The target is neurotoxin LmNaTx17 from Lychas mucronatus.

Target sequence: KHGYPVQYSGREKGCKIACVINNASCDGECKRRGGRAGYCYFWKLACFCEYLPNNSPTWDYKTGKCRV

Starting antibody Fv, numbered sequentially along each chain: VH: EVQLVESGGGLVQPDGSLRLSCAVSGYSVDSETLWNWIRQTPGKGLEWVASVNNEDITLYNPSVKGRITISRDGSKNTFYLQMNSLRAEDTAVYYCAKTSDIDDIDVIDVWGQGTLVTVSS VL: DIQLTQSPSSLSASVGDRVTITCRASKSVIQMGVNQLNWYQQKPGRAPKLLIYAASRLHSGVPSRFSGSGSGTHFTLTISSLQPEDFATYYCQQGVGSHLTFGQGTKVEIK

Modelled complex:
């Protein structure tokens, strides 16, 4: 599946992963989660992952919550 | 109808500071979208400055990083651009702008009227 | 960063003319299967106004004489029959990655 990975723990648990200046850190994080590729999606200021495992936690815009 | 109105522009001395405001009506600044500042000069044209979303995630043009802060205040339905250590090259018309989702495509579609910031020499 | 270069930088035309403006990107602007390339019109003293989004989709309220085409790195904006209110500056814009950029603009003037 494709989607915005969410942080597993810490103060930002459940939040999307913020973009950094380049796409390389998003790509690395997506691959660590079993995805094929990742990049910053500017319009959400968040990392987007392609081809994640179906059970990988991703942001749901209807039910998602972020503590900030 | 969504409207964005900039304020706070004016004349400022080099190395000075200025805070721009964008008052939003017809839409909540807390909504899931992206809030943007874009500036324009005759020499550089249109230049993106900074963006913030409803989760307070921010992103800055490298040319202004470290000197400029974008923020939002849901209680006032307003977002801001705090500008510090101002330089002559920061002289521009500053626009605030809203991103919208049109047919699952994100795009900037609503702009304010612009406010002029002049950094005197 | 993706740089956008418009051609021409300016042009002169008469009412009724067909006008074509090009925008070249230094890298592909396709993301999530969408050309992340938009066109804006700006008149002096006014904010930019969205004309075309996703390369070829006409924004609500924009006259059908405006059209956009292209994919990847090469894009065009066409005005099929220029009207007096179309004399303005036109900008392409992309939003791929962590940086939003605009072309340098194309000024369309009365001949």
């Amino acid at each position: 599946k494709h989607g915005y990975p969410v942080q597993y723990s810490g103060r930002e648990k459940g939040c999307k992963i913020a973009c950094v200046i380049n796409n390389a850190s998003c790509d690395g994080e997506c691959k660590r989660r079993g995805g094929r590729a990742g990049y910053c999606y500017f319009w959400k200021l968040a990392c987007f992952c392609e081809y994640l495992p179906n059970n990988s936690p991703t942001w749901d815009y209807k039910t998602g919550k972020c503590r900030v | 109808e969504v409207q964005l109105v900039e304020s706070g522009g004016g004349l400022v001395q080099p190395d000075g500071s200025l805070r721009l405001s964008c008052a939003v009506s017809g839409y909540s600044v807390d909504s899931e979208t992206l809030w943007n500042w874009i500036r324009q000069t005759p020499g550089k044209g249109l230049e993106w400055v900074a963006s913030v979303n409803n989760e307070d995630i921010t992103l800055y043009n490298p040319s202004v990083k470290g000197r400029i802060t974008i923020s939002r205040d849901g209680s006032k339905n307003t977002f801001y651009l705090q500008m510090n250590s101002l330089r002559a090259e920061d002289t521009a018309v500053y626009y605030c702008a809203k991103t919208s989702d049109i047919d699952d495509i994100d795009v900037i579609d609503v702009w304010g009227q612009g406010t002029l910031v002049t950094v005197s020499s | 960063d993706i740089q956008l270069t418009q051609s021409p930088s300016s042009l002169s035309a008469s009412v009724g003319d067909r006008v074509t403006i090009t925008c070249r990107a230094s890298k592909s602007v396709i993301q999530m299967g969408v050309n992340q390339l938009n066109w804006y019109q700006q008149k002096p003293g006014r904010a930019p106004k969205l004309l075309i989004y996703a390369a070829s989709r006409l924004h609500s309220g924009v006259p059908s004489r405006f059209s956009g085409s292209g994919s990847g790195t090469h894009f065009t904006l066409t005005i099929s029959s220029l009207q007096p209110e179309d004399f303005a500056t036109y900008y392409c814009q992309q939003g791929v990655g962590s940086h939003l950029t605009f072309g340098q603009g194309t000024k369309v003037e009365i001949k």

Every structure here, and every gain, loss or tie, is computed rather than measured.

The first design combines heavy-chain E55P with light-chain L100I. Heavy-chain Glu55 forms a salt bridge with target Lys16, and light-chain Leu100 rests against target Phe42 and Trp43. The modelled variant seems no different as a binder, so the starting design remains the reference. Isoleucine keeps both aromatic contacts, and proline's new contact with target Val68 may offset the lost bridge.

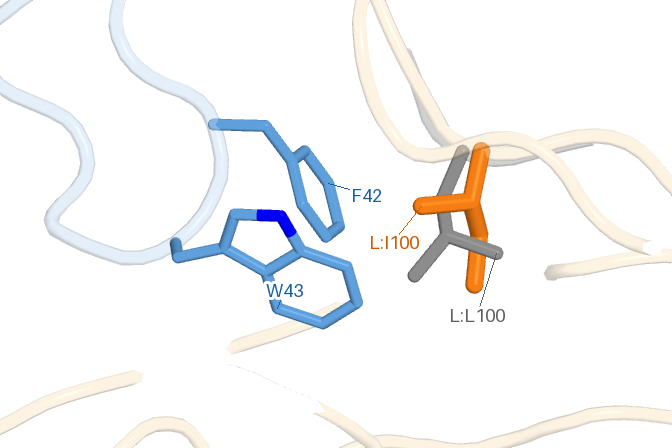
Light-chain L100I beside target Phe42 and Trp43, with the old side chain gray, the new one orange and target residues blue. These views use one predicted model apiece and draw its polar contacts as dashes; the text counts only contacts that most of the models share.

Heavy-chain E32D/L34V shortens two CDR-H1 side chains. Glu32 pairs with target Lys44 and touches target Tyr61, while Leu34 meets target Phe42, Trp43 and Leu45. The predicted complex strengthens, and this becomes the reference. The aspartate pairs with target Lys16 instead, valine contacts target Lys44 and Leu45, and heavy-chain Glu55 gains contacts at target Cys15 and Lys16. The shorter pair may let the heavy chain settle closer there.

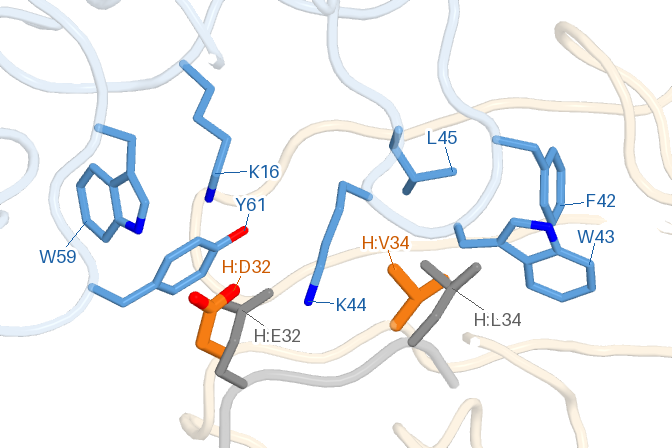
Heavy-chain E32D/L34V with target Lys16, Lys44, Leu45 and Tyr61.

Heavy-chain V107L comes with light-chain G95R/G97L/L100S. The valine grazes target Trp43, the glycine backbones hydrogen-bond to target Trp43 and Phe42 respectively, and the leucine touches both rings. Relative to the reference, this is predicted to be a far poorer binder. No reliable pose emerges; bulky replacements for the glycines may crowd CDR-L3.

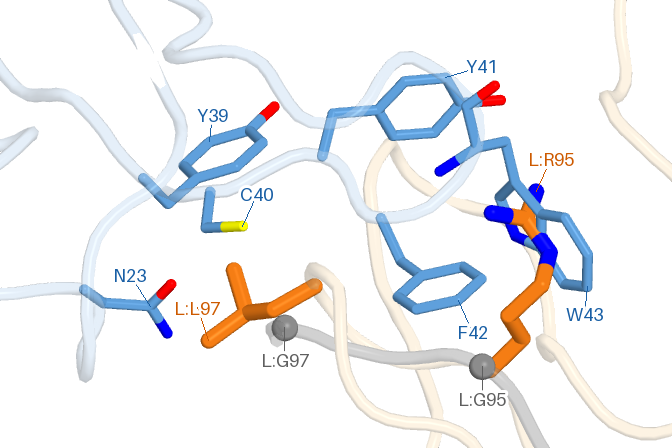
Light-chain G95R/G97L, overlaid on the earlier pose, near target Phe42 and Trp43.

Heavy-chain D106L and light-chain Q36W replace hydrogen-bond partners of target Tyr41 and Trp43, respectively. They leave the predicted hold about as it was, and the reference stands. Both new side chains lie against those two rings, so nonpolar contact may compensate for the lost bonds.

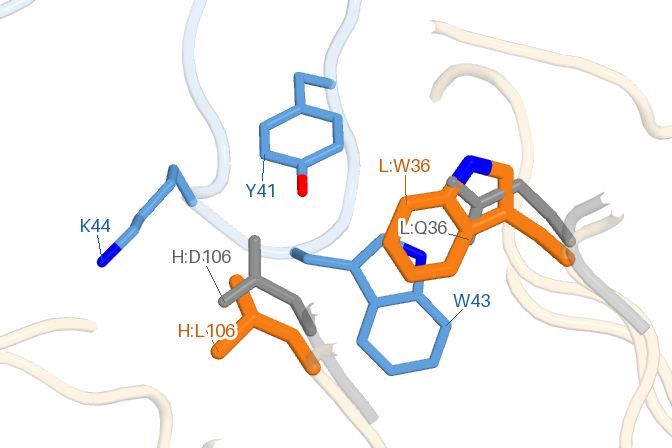
Heavy-chain D106L and light-chain Q36W with target Tyr41, Trp43 and Lys44.

Next, heavy-chain N53G/I57V/L59I joins light-chain S98D. All three heavy-chain residues touch target Leu45; the asparagine also bonds to the target Lys44 backbone, and the leucine reaches target Phe42. The serine only skims the surface. Together the mutations seem to diminish modelled affinity sharply. The aspartate bonds to target Asn23, but the Lys44 bond and position 59's Phe42 contact disappear. Heavy-chain Glu55 also approaches target Glu12, a possible repulsion.

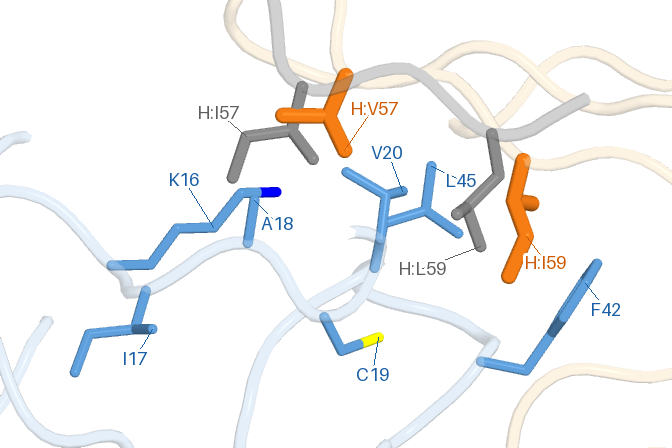
Heavy-chain I57V/L59I near target Ala18, Val20, Phe42 and Leu45.

Heavy-chain E55D/I108E is paired with light-chain G95A/G97S. The glutamate engages target Cys15, Lys16 and Cys66, the isoleucine lies on target Trp43, and the glycines supply backbone bonds. The predicted grip is far looser. The aspartate retains only a backbone bond to target Arg67, the new glutamate finds no steady partner, and both glycine bonds vanish. Lost reach and a charge beside an aromatic patch may both contribute.

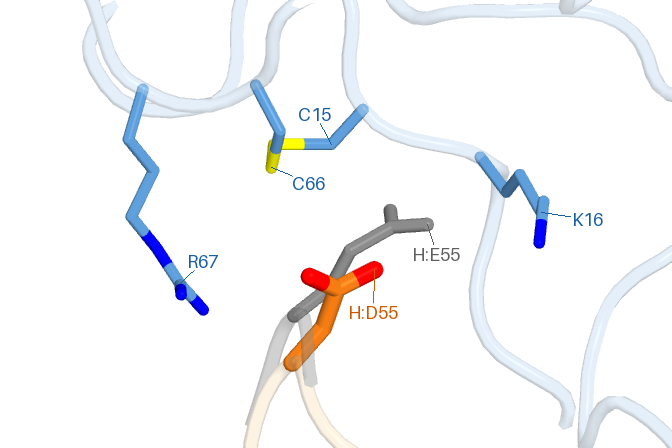
Heavy-chain E55D near target Cys15, Lys16, Cys66 and Arg67.

Heavy-chain D56Y accompanies light-chain V29L/S98D/L100F. The old aspartate brushes target Arg67, the valine has no steady contact, the serine skims the region around target Ile21, and the leucine meets target Phe42 and Trp43. The modelled variant is seemingly a stronger binder and becomes the reference. Tyrosine lies against target Glu12, Cys15, Ala18 and Val68, hydrogen-bonding to target Gln7 and the backbones of Lys16 and Ala18. Light-chain Asp98 bonds to the target Asn22 backbone, phenylalanine keeps both ring contacts, and light-chain Leu29 stays clear. The tyrosine is a plausible contributor, though its effect is not isolated.

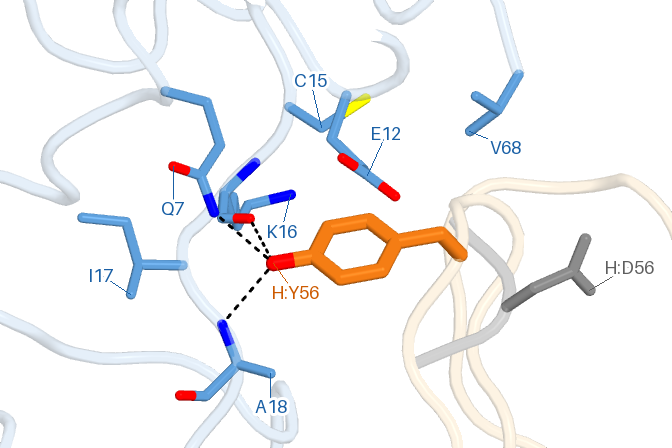
Heavy-chain D56Y with target Gln7, Glu12, Cys15, Lys16 and Ala18.

Heavy-chain E55I is combined with light-chain Q31W/V96Y/H99I. The glutamate bridges to target Lys16; the light-chain residues touch target Tyr39, Cys40 (faintly) and Phe42, respectively. The predicted complex weakens greatly. No dependable pose remains to explain why, though isoleucine cannot form the bridge and two new rings demand room.

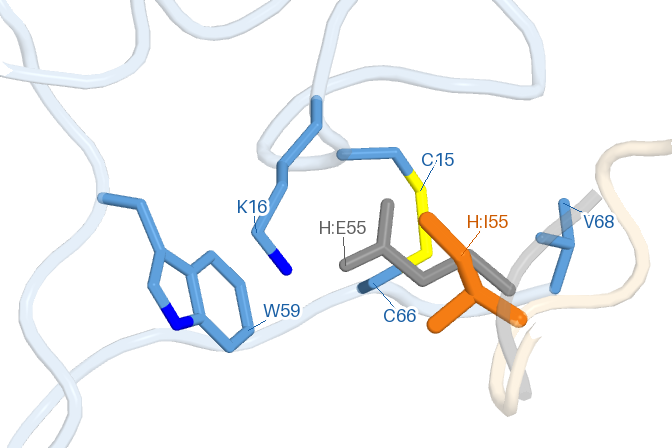
Heavy-chain E55I, overlaid on the earlier pose, near target Cys15, Lys16 and Cys66.

Heavy-chain Y56I/Y60H replaces the tyrosine bonded to target Gln7 and another that grazes target Ile21. Relative to the reference, it is predicted to be a poorer binder. Histidine still grazes Ile21, but the new isoleucine reaches only target Val68, so the lost network at position 56 is the likelier cause.

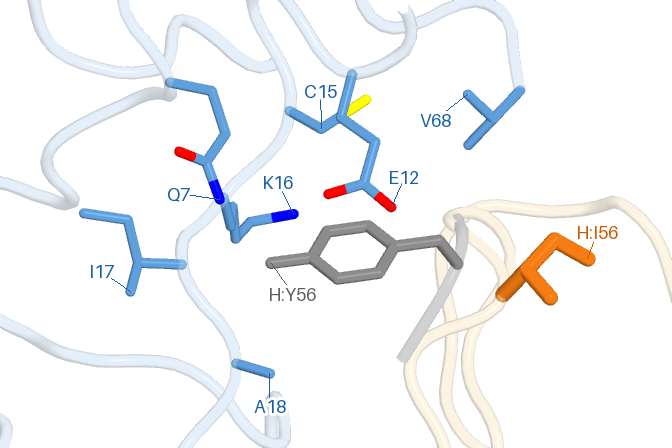
Heavy-chain Y56I near target Gln7, Lys16, Ala18 and Val68.

Heavy-chain Y56F/L59F removes that tyrosine's hydroxyl and enlarges a leucine touching target Cys19, Phe42 and Leu45. The mutations leave the predicted hold far looser. Heavy-chain Phe56 makes no steady contact, and heavy-chain Phe59 loses target Leu45. A ring alone may not suffice at 56, although the second mutation clouds the comparison.

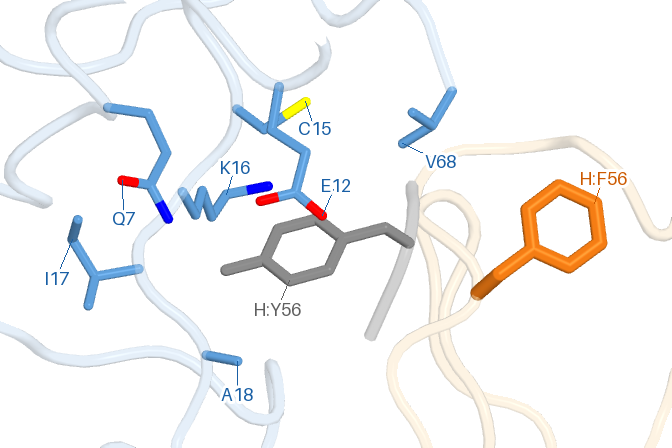
Heavy-chain Y56F near target Gln7, Cys15, Lys16 and Ala18.

Heavy-chain Y56E and light-chain D98R alter the tyrosine lying against target Glu12 and the aspartate bonded to the target Asn22 backbone. They seem to diminish computed affinity severely. The model finds no trustworthy pose; an acid near target Glu12 and the charge reversal are both possible causes.

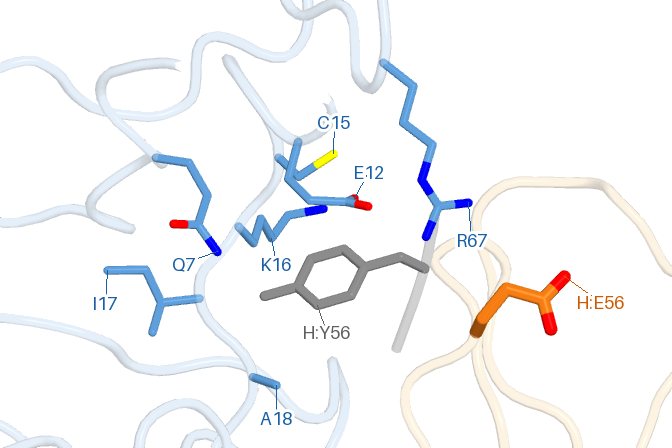
Heavy-chain Y56E near target Gln7, Glu12 and Lys16.

Heavy-chain V34W/D106Y and light-chain M32Y/G95W introduce aromatics. The valine touches target Lys44 and Leu45, the aspartate bonds to target Tyr41 and Lys44, the methionine meets target Tyr39, Tyr41 and Phe48, and the glycine bonds to target Trp43. The predicted grip is much looser. No convincing pose forms, perhaps because so many rings overfill the interface.

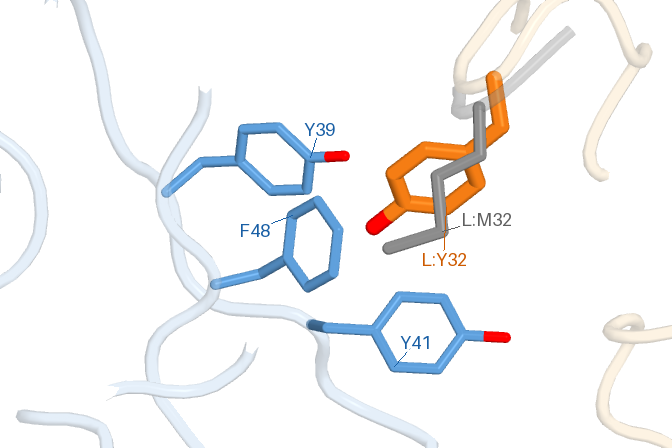
Light-chain M32Y, overlaid on the earlier pose, near target Tyr39, Tyr41 and Phe48.

Heavy-chain S51L/L59I comes with light-chain M32F/G97A. The serine and leucine both touch target Leu45, the methionine lies among target aromatics, and the glycine brushes target Phe42. The modelled variant is seemingly a far weaker binder. Its placement is uncertain, so crowding around target Leu45 is only a guess.

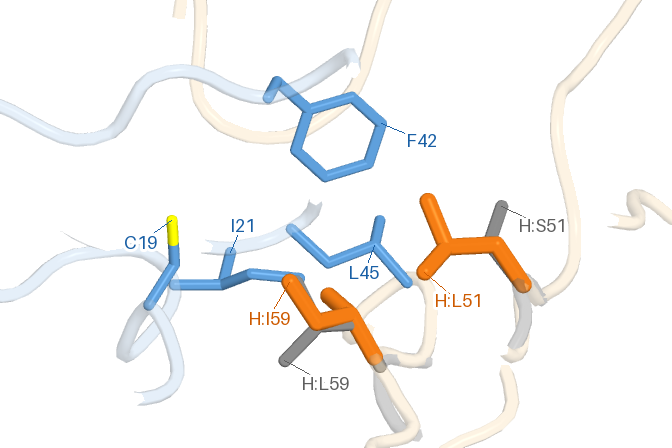
Heavy-chain S51L/L59I, overlaid on the earlier pose, near target Phe42 and Leu45.

Heavy-chain N53D and light-chain H99S change an asparagine that now only grazes target Lys44 and Leu45, and a histidine against target Phe42. The predicted complex strengthens, giving a new reference. The aspartate joins heavy-chain Glu55 in pairing with target Lys16, and that glutamate gains a bond to target Trp59. Serine makes little contact, so the added charge pair is the likelier explanation.

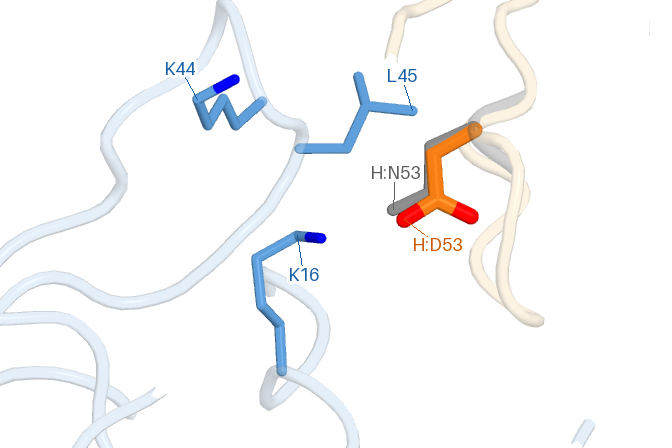
Heavy-chain N53D with target Lys16, Lys44 and Leu45.

Heavy-chain Y56L/L59N joins light-chain G95Q/F100L. The tyrosine bonds around target Lys16, the leucine and phenylalanine touch target Phe42, and the glycine bonds to target Trp43. Relative to the reference, this is predicted to be a far poorer binder. The pose shifts: both new light-chain residues contact target Trp43, but heavy-chain Leu56 has no steady partner and heavy-chain Asn59 keeps only target Leu45. CDR-H2 has probably lost its anchorage.

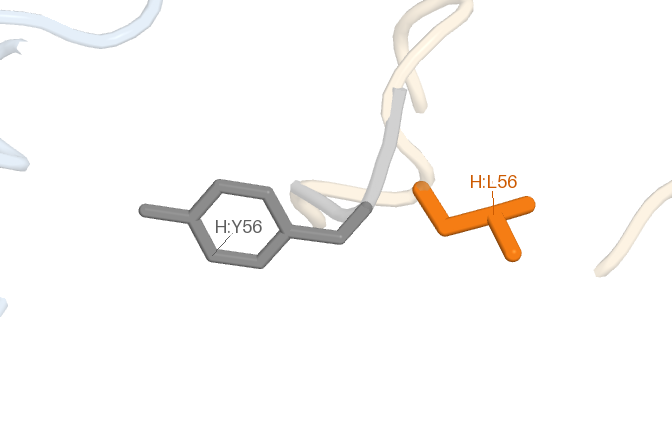
Heavy-chain Y56L, with the old binder overlaid on the new pose and no target residue near enough to draw.

Heavy-chain Y56V/L59Q/I108M accompanies light-chain D98H. The old residues contact target Gln7, Phe42, Trp43 and Asn22, respectively, among others. The mutations leave the predicted hold looser. Glutamine bonds to the target Cys19 backbone, histidine bonds along target Val20 to Asn22, and methionine keeps target Trp43. These apparently cannot repay the loss of the tyrosine's bonds and of heavy-chain Glu55's salt bridge.

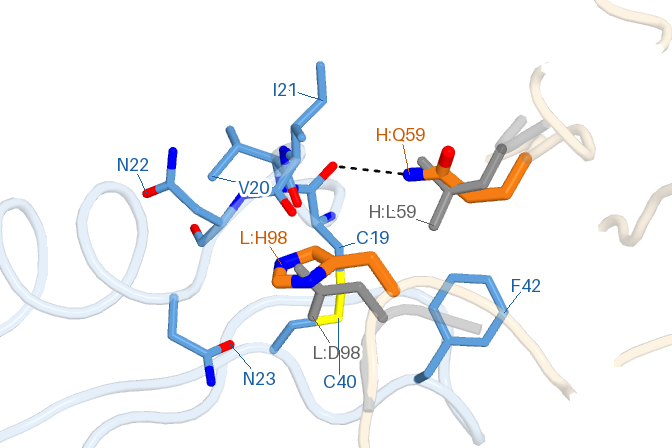
Light-chain D98H and heavy-chain L59Q with target Cys19, Val20, Ile21, Asn22 and Phe42.

Heavy-chain Y56E and light-chain G97V replace the tyrosine bonded around target Lys16 and the glycine skimming target Phe42. They seem to diminish modelled affinity greatly. Glutamate reaches only target Val68, valine has no steady contact, and light-chain Asp98 loses its bond to target Asn22. Both loops appear to suffer.

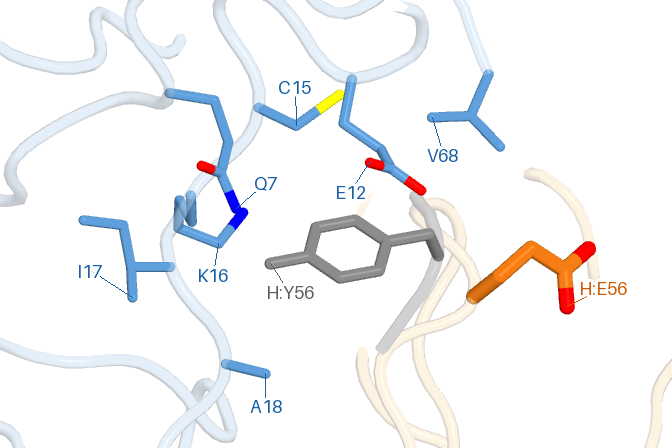
Heavy-chain Y56E near target Gln7, Glu12, Lys16 and Val68.

The best design carries heavy-chain E32D/L34V/N53D/D56Y and light-chain V29L/S98D/H99S/L100F. It is predicted to bind far better than the start, with a confidently modelled interface.

Final sequence: VH: EVQLVESGGGLVQPDGSLRLSCAVSGYSVDSDTVWNWIRQTPGKGLEWVASVDNEYITLYNPSVKGRITISRDGSKNTFYLQMNSLRAEDTAVYYCAKTSDIDDIDVIDVWGQGTLVTVSS VL: DIQLTQSPSSLSASVGDRVTITCRASKSLIQMGVNQLNWYQQKPGRAPKLLIYAASRLHSGVPSRFSGSGSGTHFTLTISSLQPEDFATYYCQQGVGDSFTFGQGTKVEIK

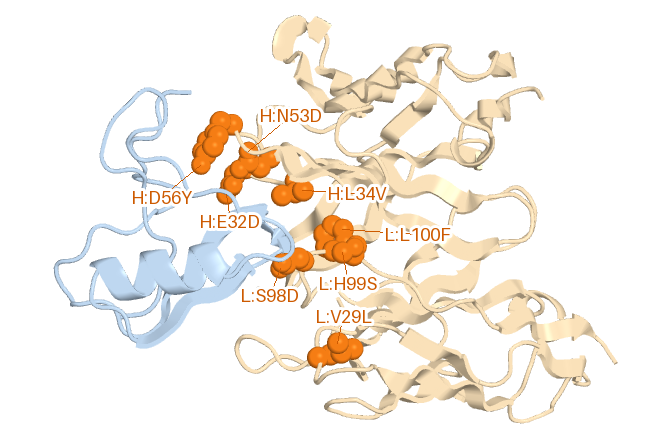
The final complex, with the target pale blue, the binder pale orange and side chains changed from the start as orange spheres.

The predictions favor a binder that covers two neighboring regions. Around target Lys16, they favor acids at heavy-chain 53 and 55 and tyrosine at heavy-chain 56, whose ring and hydroxyl offer both packing and hydrogen bonds. Every design replacing that tyrosine fares worse, though always with other mutations present.

Over target Phe42, Trp43 and Leu45, they favor fitted nonpolar side chains: heavy-chain Val34, Ile57, Leu59 and Ile108, and light-chain Phe100. Light-chain Met32 covers target Tyr39, Tyr41 and Phe48, while light-chain Asp98 bonds to the target Asn22 backbone. Heavy-chain 106 and light-chain 36 tolerate a joint exchange of hydrogen bonds for nonpolar contact.

The predictions argue against replacing light-chain Gly95 or Gly97, reshaping heavy-chain Leu59, putting an acid in place of heavy-chain Tyr56, or adding several bulky rings at once. These cautions come from combined mutations, so each position's share remains uncertain.